Researcher: The target is the BRCT domain of DNA ligase from Petrotoga mobilis: KLEGPLKGLVICQTGALSKMTRQEFAEYVESKGGTFSENVTKKTNILVVGENPGSKLDKAQSYGITIMSEEEFFDKYGES

The starting binder is a nanobody: QVQLQESGGGLVQPGGSLRLSCAASGLTSSINLASWYRQAPGKERELVATTLFSIGYTQYADSVKGRFTISRDNAKNTVSLQMNSLKPEDTAVYYCNLWALEGYYQLSYWGQGTQVTVSS

The two are predicted to dock like this:
């Protein structure tokens, strides 16, 4: 958990991802050195948005948190 | 420098329509999210509409659903808000908020606001 491209990042999810379940995404984040958060807080670095997002999107906007679609996120932090 | 210019505000009678536009200049990256906010005197700024372009998601405040439509004009980096069936309670300064994804982080830009006044 101390190593990887997500080291030091707190990641949250809203909406359904096409590539994996929420549990799988949480495990992915942790395996790459990040911290998966169930809720958006001011400590959150990135909100990853899938289909039919909920209220977390509004919170992320209000806190100035980086918002990425699933595709945008894996483009930057995924392995090719 | 990135600069946002809002236009289309003005005075309109109840039941009328206005189309607001927000044009960005100086951006070197793609806008992935756009929002319109409004703030009436003595009230907090409130979200009116949001669209996340990469997944086609759009959401409106309940108070404007069915009356307002957020869209991107054919010219890139231009976002519009079509406001129909306007009511006095829609009177506010309207602000455009654009978010651009620049590599690993996102930057948010605000316009200076355009006044919309709905009064008979």
């Amino acid at each position: 958990k101390l190593e990887g491209p997500l080291k030091g990042l707190v990641i949250c999810q809203t909406g359904a991802l096409s590539k994996m379940t929420r549990q799988e995404f949480a495990e992915y984040v942790e395996s790459k050195g990040g911290t998966f958060s169930e809720n958006v807080t001011k400590k959150t670095n990135i909100l990853v948005v899938g289909e039919n997002p909920g209220s977390k999107l509004d919170k992320a906007q209000s806190y100035g948190i980086t918002i990425m679609s699933e595709e945008e996120f894996f483009d930057k932090y995924g392995e090719s | 420098q990135v600069q946002l210019q809002e236009s289309g505000g003005g005075l309109v009678q109840p039941g009328g329509s206005l189309r607001l536009s927000c044009a960005a200049s100086g951006l070197t990256s793609s806008i992935n999210l756009a929002s319109w906010y409004r703030q009436a005197p003595g009230k907090e700024r409130e979200l009116v509409a949001t669209t996340l372009f990469s997944i086609g998601y759009t959401q409106y405040a309940d108070s404007v659903k069915g009356r307002f439509t957020i869209s991107r004009d054919n010219a890139k980096n231009t976002v519009s808000l079509q406001m129909n069936s306007l009511k006095p309670e829609d009177t506010a300064v309207y602000y455009c908020n654009l978010w651009a994804l620049e590599g690993y982080y996102q930057l948010s830009y605000w316009g200076q606001g355009t006044q919309v006044t709905v009064s008979s």

Where do they meet?

Modeller: All structures and outcomes here are computed, with no experimental check. Numbering runs sequentially along each chain, not by an antibody scheme. The site spans a target strand, Thr66 to Ser69, and nearby helices bearing Leu57, Gln61, Glu72 and Tyr77. All three binding loops, the CDRs, take part. Binder Asn32 and Gln106 hydrogen-bond to the backbone of target Ile67, binder Ser35 and Thr50 hydrogen-bond to target Gln61, and the binder's leucines and aromatic residues pack around them.

Researcher: What happens with T50H and Y57F, both in CDR2?

Modeller: This mutant is predicted to bind far more weakly than the start, and has no reliable pose. Originally, binder Thr50 hydrogen-bonds to target Gln61, and Tyr57 rests on target Pro53 and Leu57. Histidine may crowd the glutamine, while phenylalanine lacks tyrosine's hydroxyl, but their effects cannot be separated.

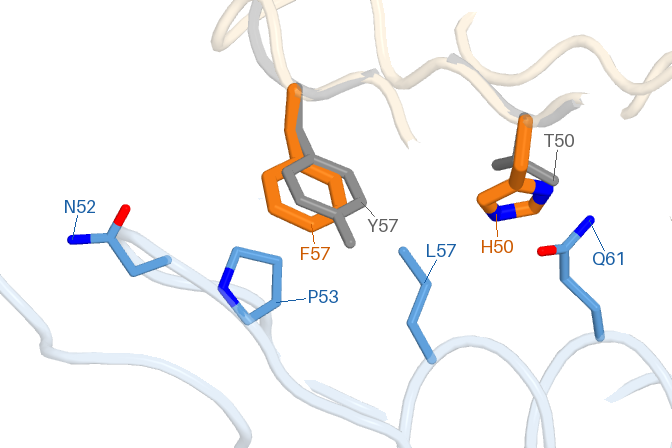
T50H and Y57F overlaid on the earlier pose, with old side chains gray, new ones orange, and target Asn52, Pro53, Leu57 and Gln61 blue. Here and below, any dashes link polar atoms that lie close in one sampled model; some don't hold up in repeat predictions, and the text doesn't count them.

Researcher: And L33G in CDR1 with L52V in CDR2?

Modeller: Predicted binding is greatly reduced, and the binder's placement becomes uncertain. In the start, its Leu33 lies against target Gln61 and Ile67, and its Leu52 against target Val49. Removing one side chain and shortening the other probably leaves gaps in that packing.

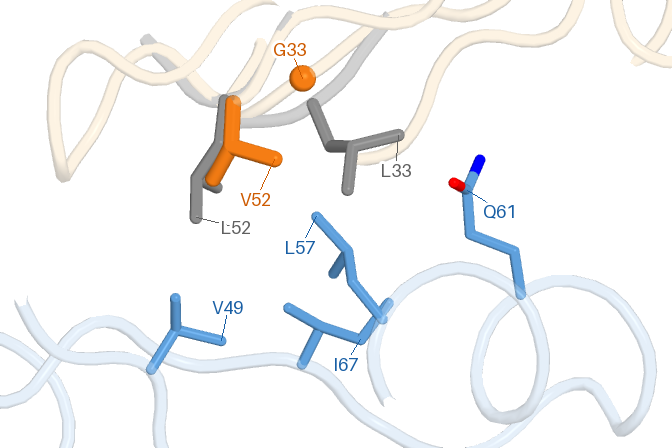
L33G and L52V on the earlier pose, near target Val49, Leu57, Gln61 and Ile67.

Researcher: How about L101V with Y104W, in CDR3?

Modeller: The pair is computed to be strongly unfavorable, so the start remains the current lead. There, binder Leu101 contacts target Met68 and Glu72, and binder Tyr104 contacts target Lys76 and Tyr77. Valine may fall short or tryptophan may be too bulky, but there is no dependable mutant structure to tell us.

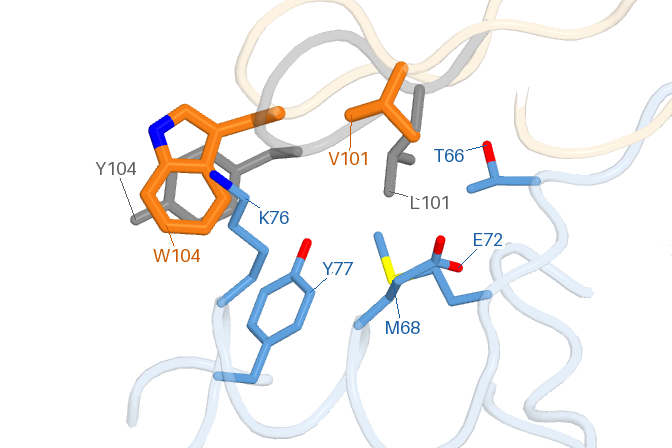
L101V and Y104W on the earlier pose, near target Met68, Glu72, Lys76 and Tyr77.

Researcher: What does W99R do in CDR3?

Modeller: It is predicted to bind more tightly and becomes the current lead. Tryptophan packs against target Gln61, Gly64 and Ile67, whereas arginine only grazes those and Ile65. A flexible hydrogen-bond donor may suit the backbone carbonyls of this target loop, though such light contacts do not establish the reason.

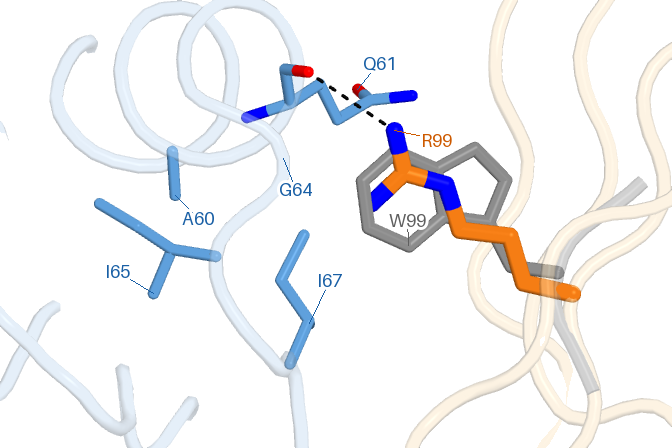
W99R beside target Gln61, Gly64, Ile65 and Ile67.

Researcher: What about S54Q in CDR2 with L107E in CDR3?

Modeller: Predicted binding is improved, and both changes join the current lead. Binder Ser54 hydrogen-bonds to target Ser69; the longer glutamine lies along target Ser69, Glu71 and Glu72 and hydrogen-bonds to Glu71. Binder position 107 has no lasting target contact before or after. The added reach is a plausible explanation, but this mutant does not isolate it.

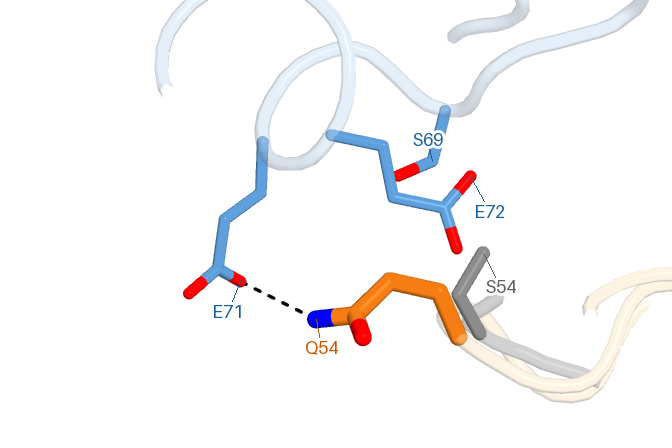
S54Q beside target Ser69, Glu71 and Glu72.

Researcher: How does Y57W fare in CDR2?

Modeller: It is predicted to bind more weakly and is dropped. Tryptophan covers target Pro53 and Leu57, as tyrosine does. Elsewhere, binder Tyr104 trades target Lys76 for Leu9 and Thr66, and binder Gln106 gains packing with target Ile67. The larger ring may shift the binder's seating, but the contacts give no clear cause.

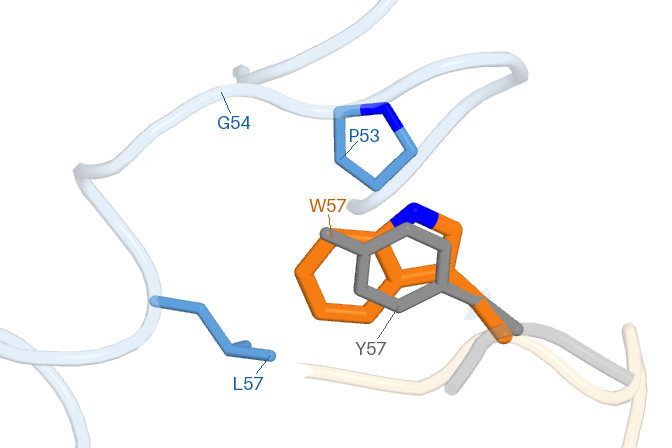
Y57W beside target Pro53, Gly54 and Leu57.

Researcher: And Q54G, in the same loop?

Modeller: That change is computed to be unfavorable, so glutamine stays. Glycine merely brushes target Ser69, losing the packing and the hydrogen bond to target Glu71. Contacts gained by binder Tyr104 and Gln106 apparently do not compensate. This single change supports a contribution from the glutamine side chain itself.

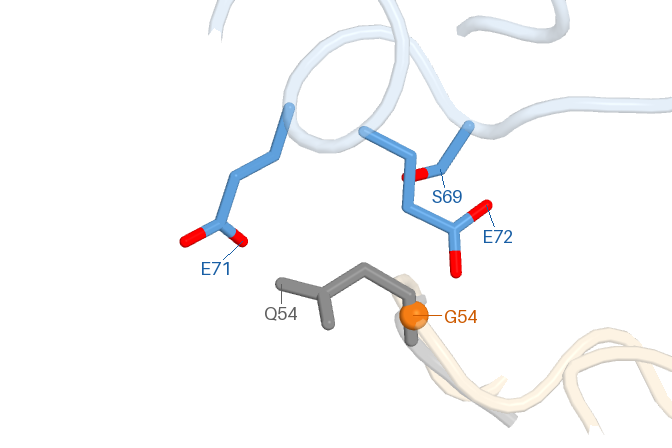
Q54G beside target Ser69, Glu71 and Glu72.

Researcher: What comes of Y105G in CDR3?

Modeller: Predicted binding is essentially unchanged, and the current lead keeps its tyrosine. Either residue makes only glancing contact with target Thr66, so the ring seems to add little despite sitting in a binding loop.

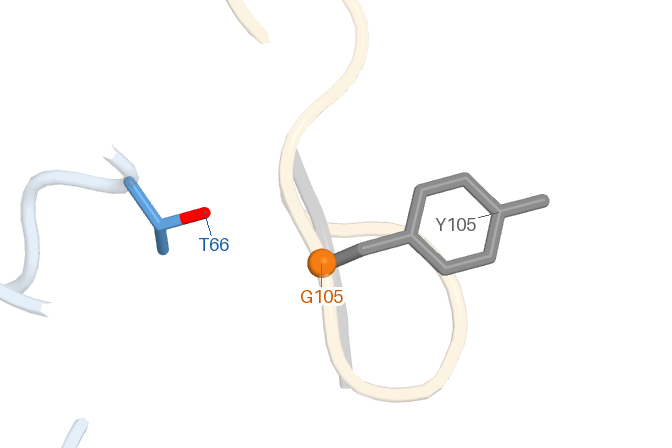
Y105G beside target Thr66.

Researcher: And Y57G in CDR2?

Modeller: This mutant is predicted to bind far more weakly and cannot be placed with confidence. Glycine removes the ring that covers target Pro53 and Leu57, and may also loosen the loop. Proline and leucine offer a nonpolar surface well suited to an aromatic face, so the lost packing is a likely cause.

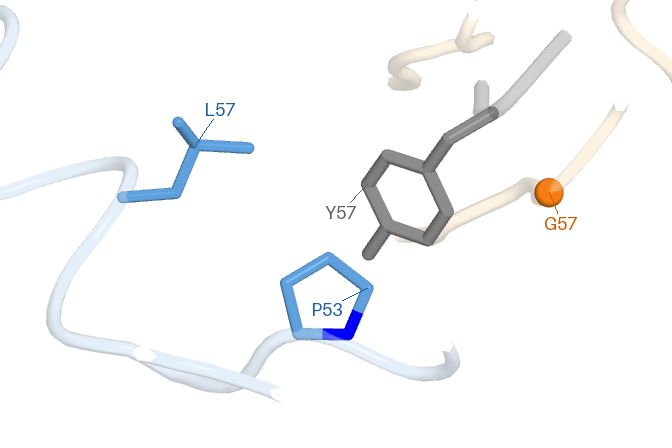
Y57G beside target Pro53 and Leu57.

Researcher: What about T50V in CDR2 with G103W in CDR3?

Modeller: Predicted binding is reduced, and neither is kept. Valine resembles threonine in shape but lacks the hydroxyl that bonds to target Gln61. Binder Gly103 skims target Lys76, and tryptophan only skims Lys76 and Tyr77. Binder Leu101 and Glu102 replace Tyr104 against that lysine, while binder Gln59 loses its hydrogen bond to target Asp58. The lost hydrogen bonds may matter, but neither change is isolated.

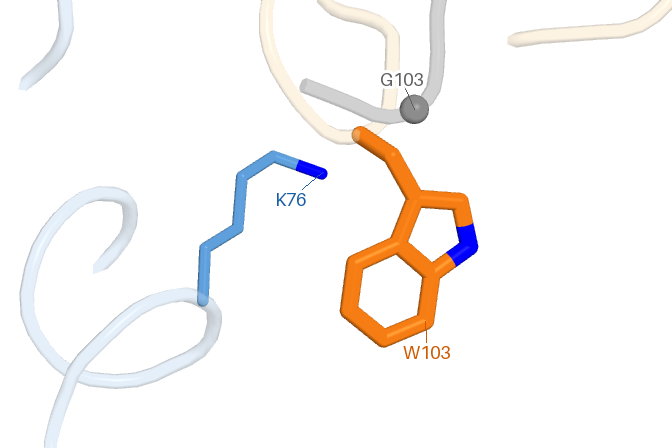
G103W beside target Lys76.

Researcher: How does Y104L do in CDR3?

Modeller: It is computed to be roughly neutral and is not adopted. Tyrosine meets target Lys76 and Tyr77, while leucine meets target Ile46 and Tyr77. A nonaromatic hydrophobic side chain apparently serves about as well here.

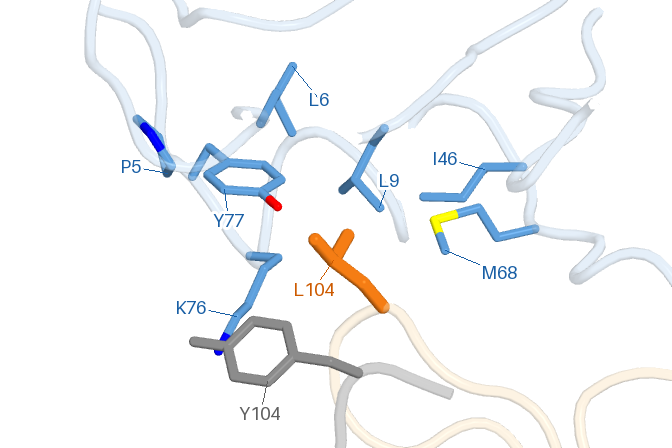
Y104L with target residues including Ile46, Lys76 and Tyr77.

Researcher: What of L52I in CDR2 with R99T in CDR3?

Modeller: Together they are computed to be highly unfavorable, and no trustworthy pose emerges. In the current lead, binder Leu52 sits against target Val49, and binder Arg99 now hydrogen-bonds to the backbone of target Ile65. Threonine is probably too short for that bond, and isoleucine's different branching may disturb the packing. Either could be responsible.

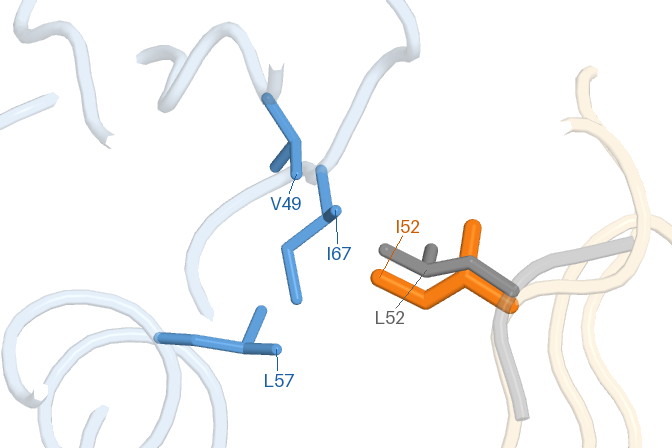
L52I beside target Val49, Leu57 and Ile67.

Researcher: And R99Y with Y104H, both in CDR3?

Modeller: Predicted binding is sharply reduced, leaving the complex poorly defined. Tyrosine replaces the arginine that bonds to the backbone of target Ile65, and histidine puts a smaller, more polar ring where binder Tyr104 meets target Lys76 and Tyr77. The pair alone cannot show which costs more.

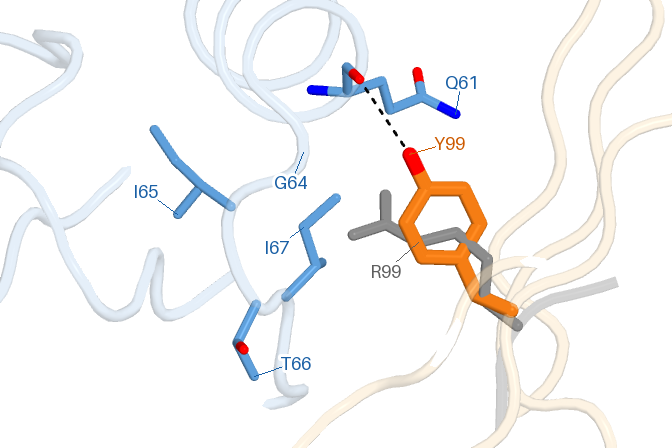
R99Y beside target Gln61 and Gly64 to Ile67.

Researcher: What happens with S35D in CDR1 and G103Q in CDR3?

Modeller: The mutant is predicted to bind much more weakly, with no settled orientation. In the current lead, binder Ser35 hydrogen-bonds to target Gln61, and binder Gly103 hardly reaches target Lys76. Aspartate may bury a charge where a small neutral hydroxyl fits, although replacing glycine could also strain CDR3.

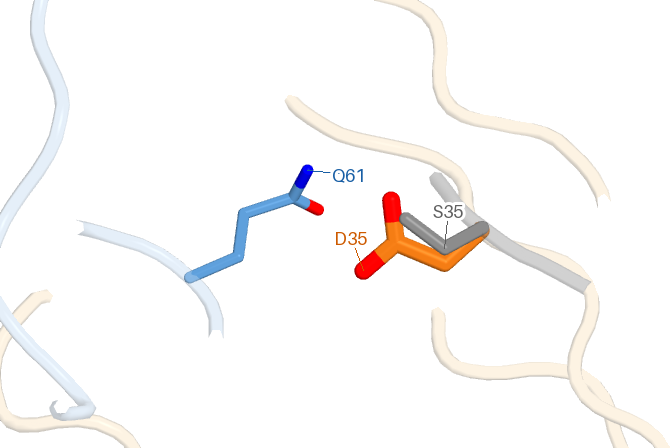
S35D on the earlier pose, beside target Gln61.

Researcher: How about Y104V in CDR3?

Modeller: Predicted binding is about the same, so tyrosine stays. Valine gives up target Lys76 but keeps Tyr77, and gains a backbone hydrogen bond with target Thr66. Binder Gln106 also adds packing against target Ile67. As with leucine, a ring seems optional at this position.

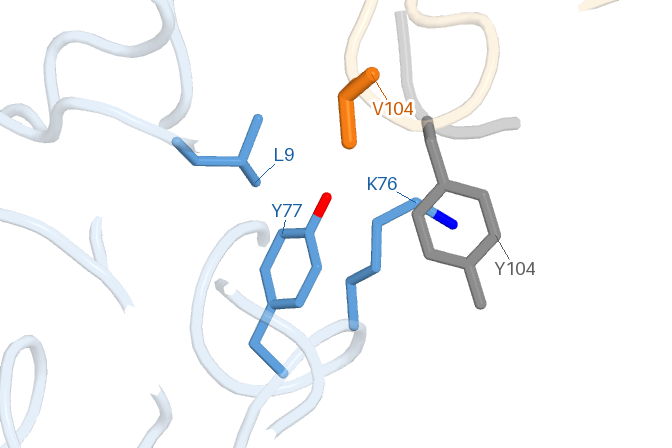
Y104V beside target Leu9, Lys76 and Tyr77.

Researcher: What does T58S do in CDR2?

Modeller: It is computed to be favorable and enters the current lead. Neither threonine nor serine here touches the target consistently. However, binder Leu47 in the framework now packs against target Asp58, and binder Gln59 hydrogen-bonds to the backbone of target Gly54. Removing a methyl group may let the neighbouring residues settle closer, an indirect effect.

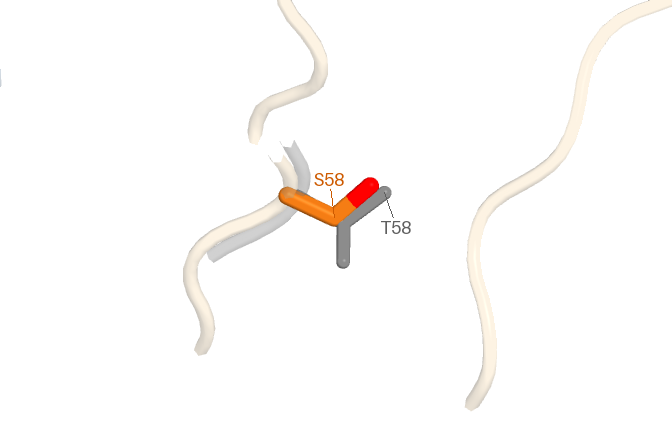
T58S, with no target residue near enough to draw.

Researcher: And L101R in CDR3?

Modeller: It is predicted to bind far more weakly, and no convincing pose remains. Leucine packs against target Met68 and Glu72. Although arginine could in principle pair with the glutamate, its long, charged side chain probably fits poorly against the methionine.

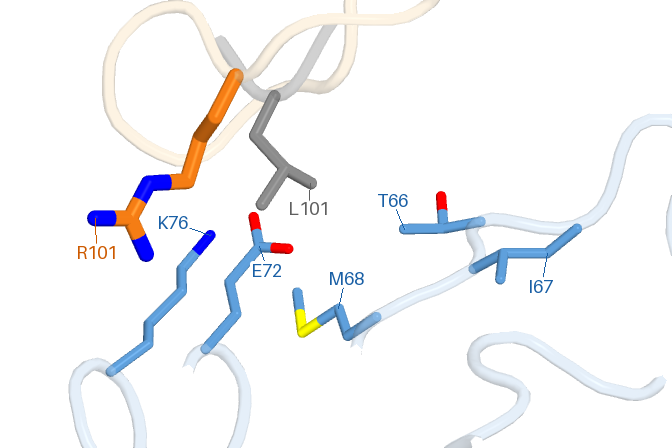
L101R with target residues including Met68, Glu72 and Lys76.

Researcher: What about R99Y alone?

Modeller: Predicted binding is greatly reduced, so arginine stays. Tyrosine loses the hydrogen bond to the backbone of target Ile65 and only brushes target Gln61. Binder Asn32 also loses target Glu72, and binder Leu33 loses target Gln61, while binder Gly103 gains a backbone hydrogen bond with target Lys76. The rigid ring may unsettle the interface as far as CDR1.

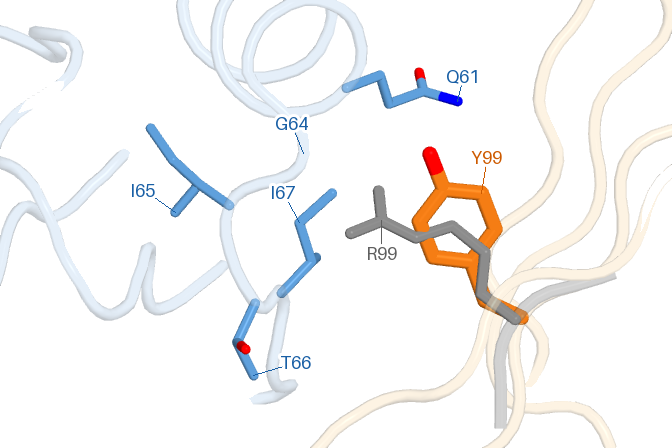
R99Y beside target Gln61 and Gly64 to Ile67.

Researcher: Which design is best overall?

Modeller: The one carrying S54Q, T58S, W99R and L107E. It is predicted to bind far more tightly than the start, with moderate confidence in the modelled interface. Its sequence is: QVQLQESGGGLVQPGGSLRLSCAASGLTSSINLASWYRQAPGKERELVATTLFQIGYSQYADSVKGRFTISRDNAKNTVSLQMNSLKPEDTAVYYCNLRALEGYYQESYWGQGTQVTVSS

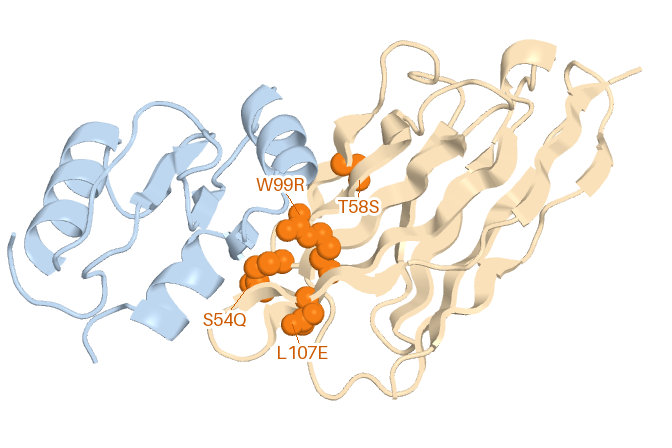
The whole final complex, with the target pale blue, the binder pale orange and side chains that differ from the start as orange spheres.

Researcher: So what does this target want from a binder?

Modeller: The predictions favor hydrogen bonds to the target's exposed backbone, surrounded by close packing. Binder Asn32 and Gln106 hold the backbone of target Ile67, though neither is varied. At binder position 99, arginine reaches the backbone of target Ile65 and is preferred to tryptophan or tyrosine. Glutamine at binder position 54 reaches target Glu71. Small hydroxyl side chains at binder positions 35 and 50 appear to suit target Gln61, and leucines at binder positions 33 and 52 appear to suit target Ile67 and Val49, although that evidence comes from paired changes.

The predictions also favor binder Tyr57 over target Pro53 and Leu57, binder Leu101 against target Met68, and serine at binder position 58, probably indirectly. Binder position 104 accepts tyrosine, leucine or valine, position 105 can lose its ring, and the contribution of Glu107 is unresolved. They argue against glycine at binder positions 54 and 57, tryptophan at 57, aromatic rings at 99 and arginine at 101.